Substitutions in a minibinder against Death on curing protein

A phenylalanine set among acidic residues is the most distinctive feature of this site on the bacterial Death on curing protein. The binder was a helical minibinder of 63 residues. All structures and outcomes here are predictions, with no measured affinities behind them.

Target sequence: MTPDFLSLAEVLEIHRDQIERYGGRPGIRDLGLVQSALAMPAAGFGGRYLHGDLFEMAAAYLFHIVRNHPFVDGNKRTGAVAALVFLSLNGMEIEAGEDMFEQTVRAVSEGKMDNSSIAEFFREHFAG

Starting binder: MELTLEEQMEIILENGGFSLYNKLKKKFAARGIDVDDENDSPKEAFRKLLDEVMKGYRNFLAR

In silico complex, binder last:
């Protein structure tokens, strides 16, 4: 099954919505860094994805958007929501406490969590 | 390359605008969640669909 990946325009829709709703300065600091982050979830070689399941792919959205810091503001929000939207579009729901998810996103931004650790967090809180 | 809000919106519109709205609408309609309220603007409808994904996390996201 081919996962339903988010396009550049779709992630930009998320970012614009998050800024409009919750504030922050609008704008994209570096479009190339957005594009680089969004290439990672579907990355692969030899007809095989780099990321072995949907949770790893979702983690790649969160990790690379937050770590690449491509927007002026709203990078943590956009990364978090992109991961949640990706999971939802692909039939996965997570049930993590708000504080735990916030702590995870902060740990990613602080360089304390890698893609695999984020994926395990999503997997541990999968509501299925 | 830095982009303004206007340039960001231009990219969204040139690439099929509302693409994510359409995906979410289709997904939630298949689960019996109807977000078609004739009083909603397209923007309000999109926000309701995105809220279904983000519920439980809105306080964190608002910070």
């Amino acid at each position: 099954m081919t996962p339903d990946f988010l396009s550049l325009a779709e992630v930009l829709e998320i970012h614009r919505d998050q800024i409009e709703r919750y504030g922050g300065r609008p704008g994209i600091r570096d479009l190339g860094l957005v594009q680089s982050a969004l290439a990672m979830p579907a990355a692969g070689f030899g007809g095989r994805y780099l990321h072995g399941d949907l949770f790893e792919m979702a983690a790649a959205y969160l990790f690379h958007i937050v770590r690449n810091h491509p927007f002026v503001d709203g990078n943590k929000r956009t990364g978090a929501v992109a991961a949640l939207v990706f999971l939802s579009l692909n039939g996965m729901e997570i049930e993590a406490g708000e504080d735990m998810f916030e702590q995870t996103v902060r740990a990613v931004s602080e360089g304390k969590m890698d893609n695999s650790s984020i994926a395990e967090f999503f997997r541990e809180h999968f509501a299925g | 390359m830095e982009l303004t809000l206007e340039e960001q919106m231009e990219i969204i519109l040139e690439n099929g605008g509302f693409s994510l709205y359409n995906k979410l609408k289709k997904k939630f309609a298949a689960r019996g969640i109807d977000v078609d309220d004739e009083n909603d603007s397209p923007k309000e409808a999109f926000r309701k669909l995105l809220d279904e994904v983000m519920k439980g996390y809105r306080n964190f996201l608002a910070r």

That phenylalanine, the target's Phe101, met the binder's Tyr57 and Phe60. Binder helix 1 lay against the target's Leu12 and Ile28, helix 2 ran past Glu10 and Leu89, and helix 3 reached from Asp17 and Arg21 to Leu84. Each trial changed the running best, initially the starting binder, and was compared with it.

1. K27Q, in binder helix 2, ranked about the same and was not kept. Lys27 had hydrogen bonded to the backbone of the target's Ser88 and packed against Ser88 and Leu89. Glutamine preserved the hydrogen bond and the Leu89 contact, so a positive charge seemed dispensable in this setting.

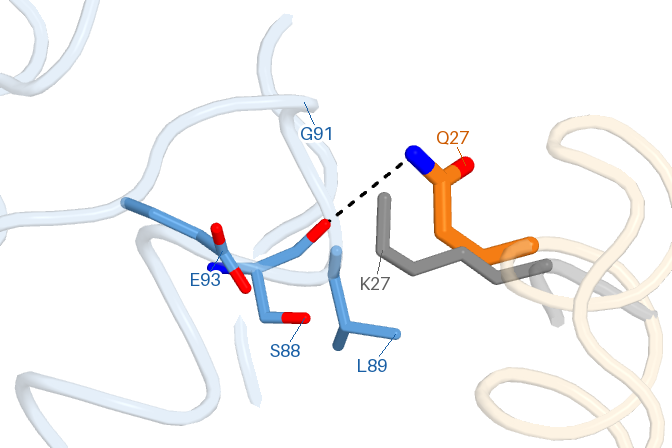
K27Q near the target's Ser88 and Leu89, with the old side chain gray, the new one orange and target residues blue. Only one of the repeated predictions is pictured each time, with dashes for its possible hydrogen bonds; a bond that most other predictions lack is treated as absent in the text.

2. Y57L, in the loop after binder helix 3, left computed binding essentially level, and tyrosine stayed. Its ring had rested on the target's Leu84, Glu98 and Phe101, with a hydrogen bond to the Ala96 backbone. Leucine held only Leu84 and Phe101, which suggests that the hydrophobic packing was the useful part.

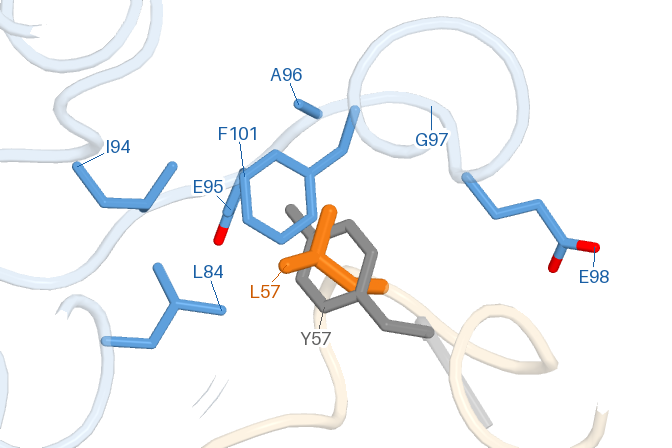
Y57L with the target's Leu84, Ala96, Glu98 and Phe101.

3. With Y57G, computed binding went down, and the substitution was dropped. Glycine gave up all the tyrosine's contacts and only grazed the target's Tyr22. Since leucine had been tolerated, the likely cost was lost cover for the target's Leu84 and Phe101, perhaps along with a floppier loop.

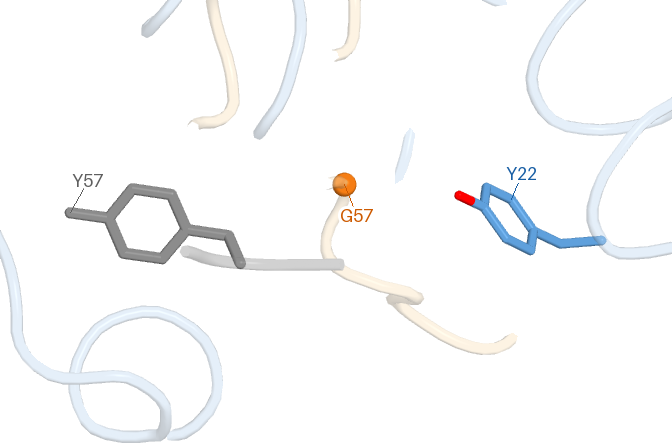
Y57G and the target's Tyr22, with the old binder laid onto the new pose.

4. R47Q, in binder helix 3, made no real difference to the ranking and was not adopted. Arg47 had formed salt bridges with the target's Asp17 and Glu20 while lying against the like-charged Arg21. Glutamine hydrogen bonded to Asp17 and, through the backbone, to Arg21. Losing attraction and repulsion together may have evened out.

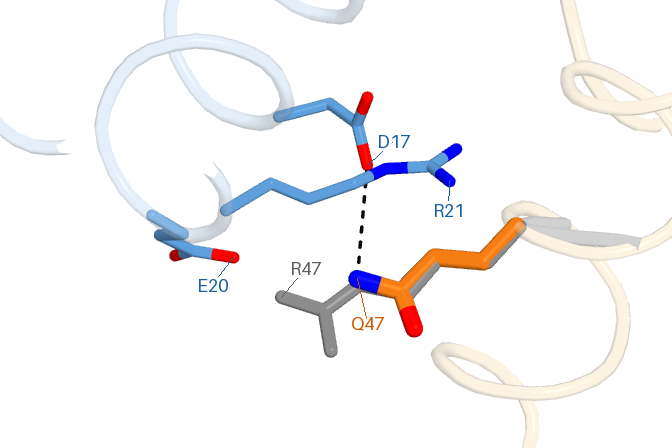
R47Q facing the target's Asp17, Glu20 and Arg21.

5. R31E, in binder helix 2, ranked better and became the running best. It replaced a salt bridge to the target's Glu93 with a like-charge approach, which alone should be unfavorable. However, the binder's Lys27 took over the bridge and gained a hydrogen bond to the target's Ser88, while binder Met54 picked up the target's Leu84. Those rearrangements may have outweighed the repulsion.

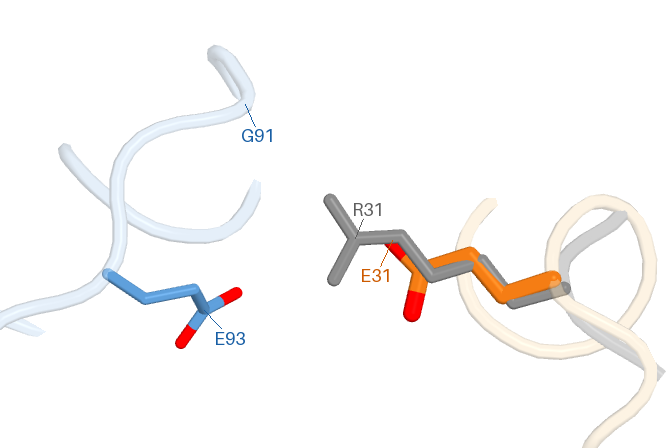
R31E beside the target's Gly91 and Glu93.

6. F28Y with D51Q sent computed binding down, and neither was kept. In binder helix 2, either ring at position 28 only brushed the target's Ser88. In helix 3, Gln51 lost the salt bridge that aspartate had made with the target's Arg21, and Val53 no longer packed on the target's Ser88. The missing bridge is a plausible cause, but neither substitution was tried alone.

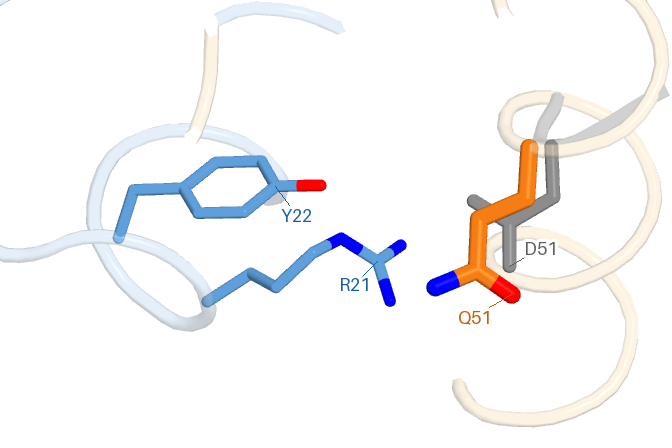
D51Q with the target's Arg21 and Tyr22.

7. S19R, in binder helix 2, ranked worse and was discarded. Ser19 had hydrogen bonded to the target's Glu10. Arginine still packed against Glu10 but made no salt bridge, and hydrogen bonded to the target's Ser7 instead. A short polar side chain apparently suited this close approach better.

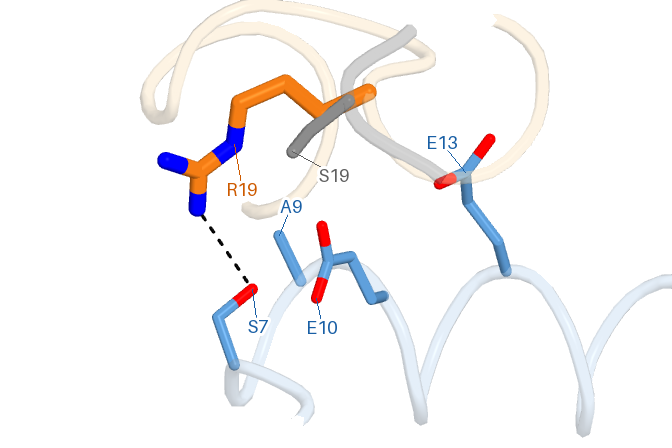
S19R among the target's Ser7, Ala9, Glu10 and Glu13.

8. Computed binding went up with L13Y, in binder helix 1, and the tyrosine was carried forward. Neither side chain made steady contact with the target. Elsewhere, binder Lys43 gained packing on the target's Glu20, and binder Arg47 came near the target's like-charged Arg16. The contacts do not explain this gain.

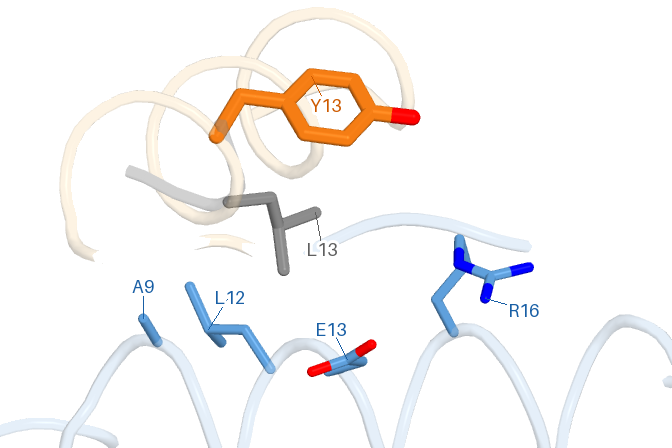
L13Y with the target's Ala9, Leu12, Glu13 and Arg16.

9. L20R, in binder helix 2, ranked far worse and was rejected. Leu20 had packed on the target's Glu10 and Ile14. Arginine left Ile14 for a salt bridge with Glu10 and a hydrogen bond to the Phe5 backbone. Meanwhile, the binder's Ser19 lost Glu10 and its Lys23 lost that same backbone bond. The arginine probably traded away hydrophobic packing only to compete with its neighbors.

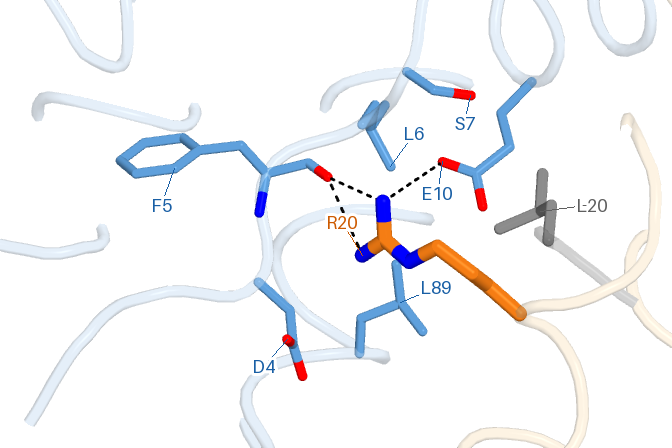
L20R near the target's Phe5 and Glu10, with the old binder laid onto the new pose.

10. Pairing K23R with K27A in binder helix 2 lowered computed binding, so both lysines stayed. Arg23 kept the lysine's contacts with the target's Phe5, Glu10 and Leu89 but lost the salt bridge to Asp4. Ala27 was too short to bond with the target's Ser88 or Glu93 and hardly reached Leu89. Either loss could have been responsible.

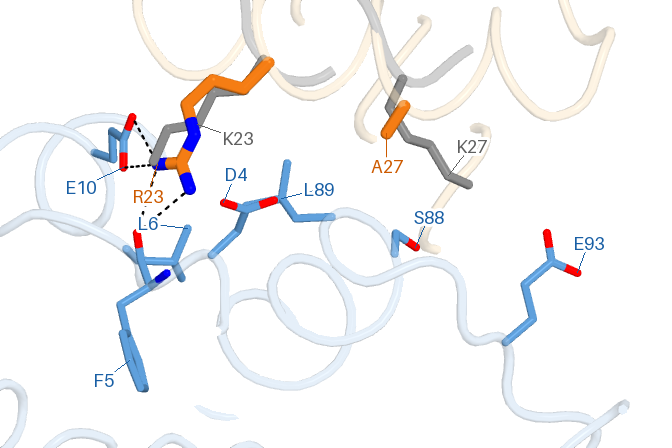
K23R and K27A with the target's Asp4, Phe5, Glu10, Ser88, Leu89 and Glu93.

11. G56N together with F60W ranked better, and both joined the running best. Loop residue Asn56 only skimmed the target's Ile94 and Glu98, where glycine had skimmed Glu98. In binder helix 4, Trp60 kept the phenylalanine's partners on the target: Ala80, Glu98, Phe101, Glu102 and Val105. The larger ring may have filled that space more fully, or asparagine may have steadied the loop, but their effects were not separated.

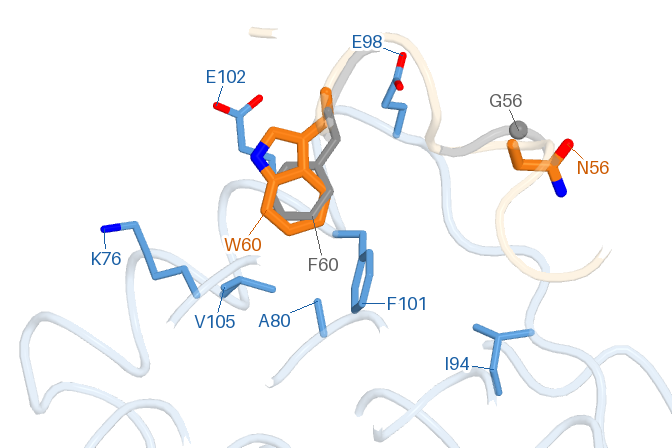
G56N and F60W with the target's Ala80, Ile94, Glu98, Phe101, Glu102 and Val105.

12. E31R plus N59G drove computed binding far down, and the pair was dropped. Arg31 restored its salt bridge to the target's Glu93, and Gly59, in binder helix 4, kept the asparagine's backbone hydrogen bond to the target's Glu98. Yet binder Met54 lost the target's Leu84, binder Arg63 lost a bridge to the target's Asp99, and binder Lys27 shifted its hydrogen bond to the backbone of the target's Ser88. The damage seemed to be indirect.

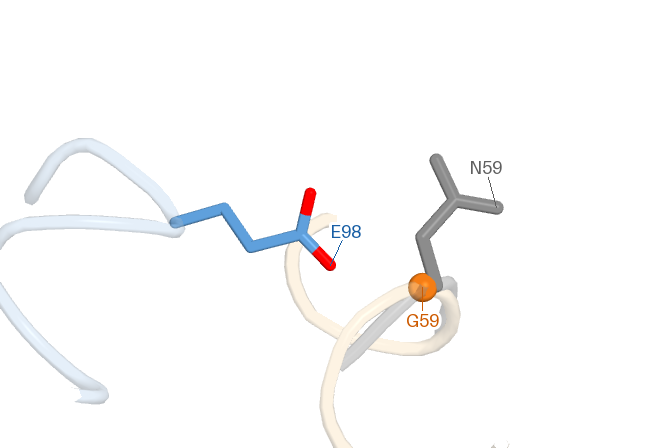
N59G next to the target's Glu98.

13. F46Y combined with N59G ranked far worse and was not kept. In binder helix 3, Tyr46 lay on the target's Glu13 and Asp17 as phenylalanine had, and Gly59 retained the backbone bond to the target's Glu98. The binder's Met54 and Arg63 again lost the target's Leu84 and Asp99, respectively. Suspicion fell on glycine, whose flexibility could loosen the short helix 4.

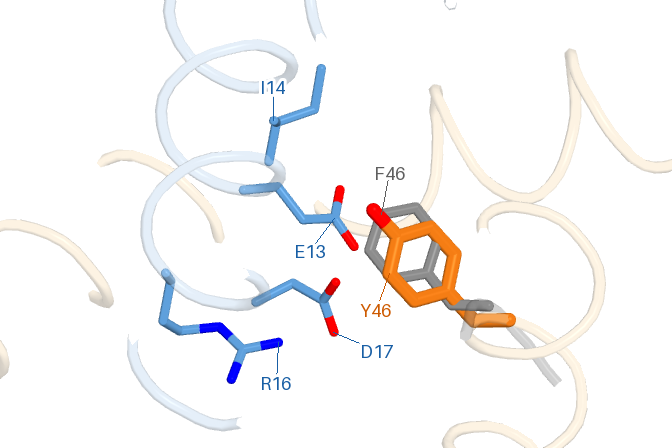
F46Y with the target's Glu13, Ile14, Arg16 and Asp17.

14. E31R alone brought computed binding down, so glutamate stayed. Arg31 regained the bridge to the target's Glu93, but binder Lys27 switched to the backbone of the target's Ser88 and binder Met54 lost the target's Leu84. This largely mirrored trial 5. The drop was smaller than in trial 12, implying that N59G had added harm there.

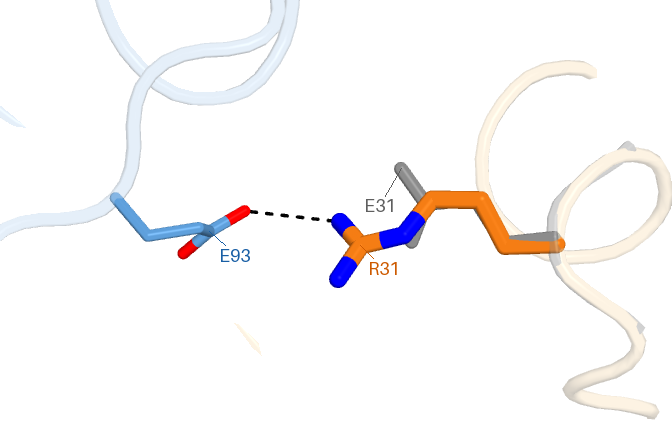
E31R opposite the target's Glu93.

15. R58L, in binder helix 4, ranked worse and was set aside. Arginine had only grazed the target's Glu98, and leucine was equally marginal against Glu98 and Tyr22. The binder's Met54 and Arg63 lost their respective contacts with the target's Leu84 and Asp99. Arg58 may have helped position this segment or complemented the nearby acidic surface from a distance.

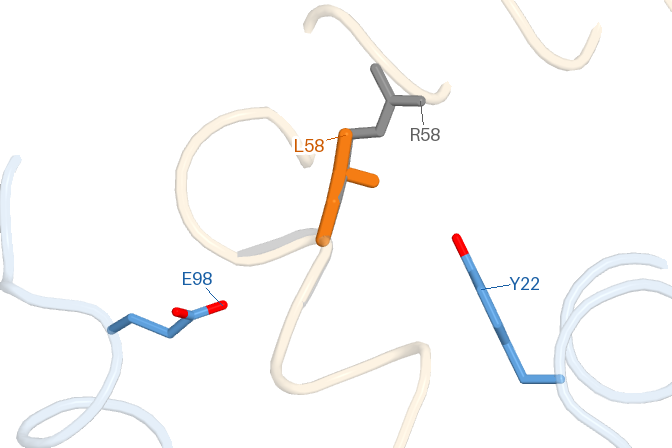
R58L with the target's Tyr22 and Glu98.

16. F46Y by itself left computed binding about unchanged, and phenylalanine was retained. Both rings packed on the target's Glu13 and Asp17, and the added hydroxyl found no hydrogen bond across the interface. This pointed to N59G as the likely source of the large drop in trial 13.

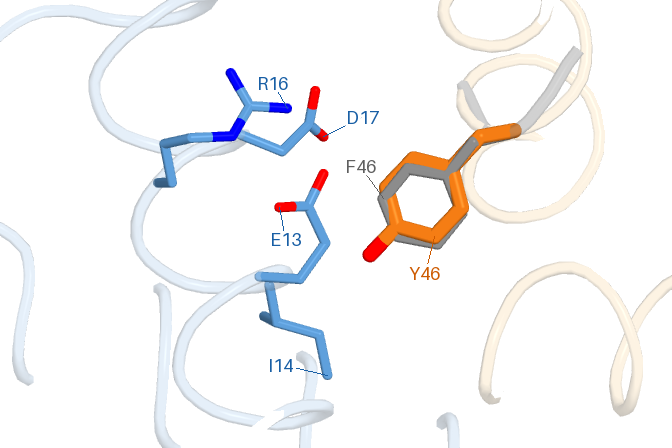
F46Y against the target's Glu13 and Asp17.

17. N56P with N59G ranked far worse, leaving the running best as it was. Pro56 only brushed the target's Glu98, and Gly59 kept its backbone bond there. The binder's Met54, Leu61 and Arg63 lost the target's Leu84, Tyr22 and Asp99, respectively. Proline may have strained the loop, but every pair containing N59G had fallen sharply, although that substitution was never tried alone.

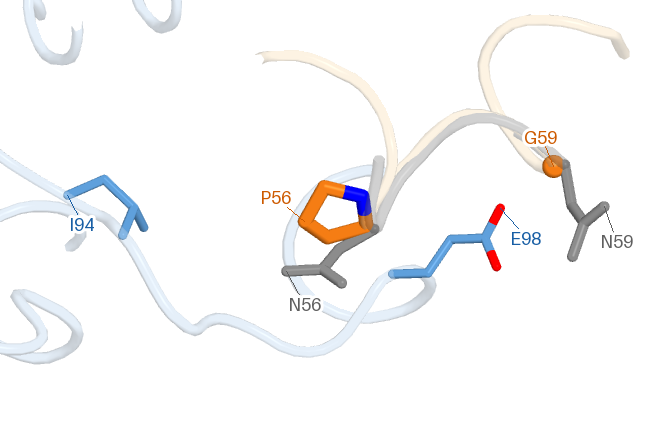
N56P and N59G with the target's Ile94 and Glu98.

The overall best came from trial 11 and carried L13Y, R31E, G56N and F60W. It ranked far better than the start, with a confidently predicted interface.

Final binder: MELTLEEQMEIIYENGGFSLYNKLKKKFAAEGIDVDDENDSPKEAFRKLLDEVMKNYRNWLAR

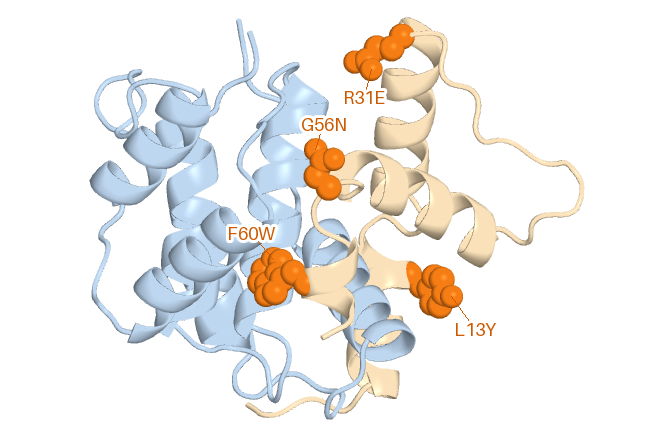
The final complex, with the target pale blue, the binder pale orange and side chains that differ from the start as orange spheres.

For this target, the predictions favor hydrophobic side chains at binder position 20, against the target's Ile14, and at 57, over Leu84 and Phe101, where tyrosine or leucine served. They favor a large aromatic at 60 beside the target's Phe101 and Val105, with tryptophan supported only in company with Asn56. Binder Leu3, Gln8, Ile11 and Ile12 also carried the modelled interface, around the target's Leu12 and Ile28, but were never varied.

Among the polar positions, the predictions favor a small hydrogen bonder at binder position 19 for the target's Glu10. Less certainly, they favor lysines at 23 and 27 for the target's Asp4, Glu10 and Glu93, and aspartate at 51 for its Arg21. Binder Tyr13, Glu31, Arg58 and Asn59 look worth keeping even though their direct contacts say little about why. The choices to avoid in the binder are glycine at 57 and probably 59, leucine at 58, and arginine at 19, 20 or 31, where a positive charge near a target glutamate lowered computed binding even when it formed a salt bridge.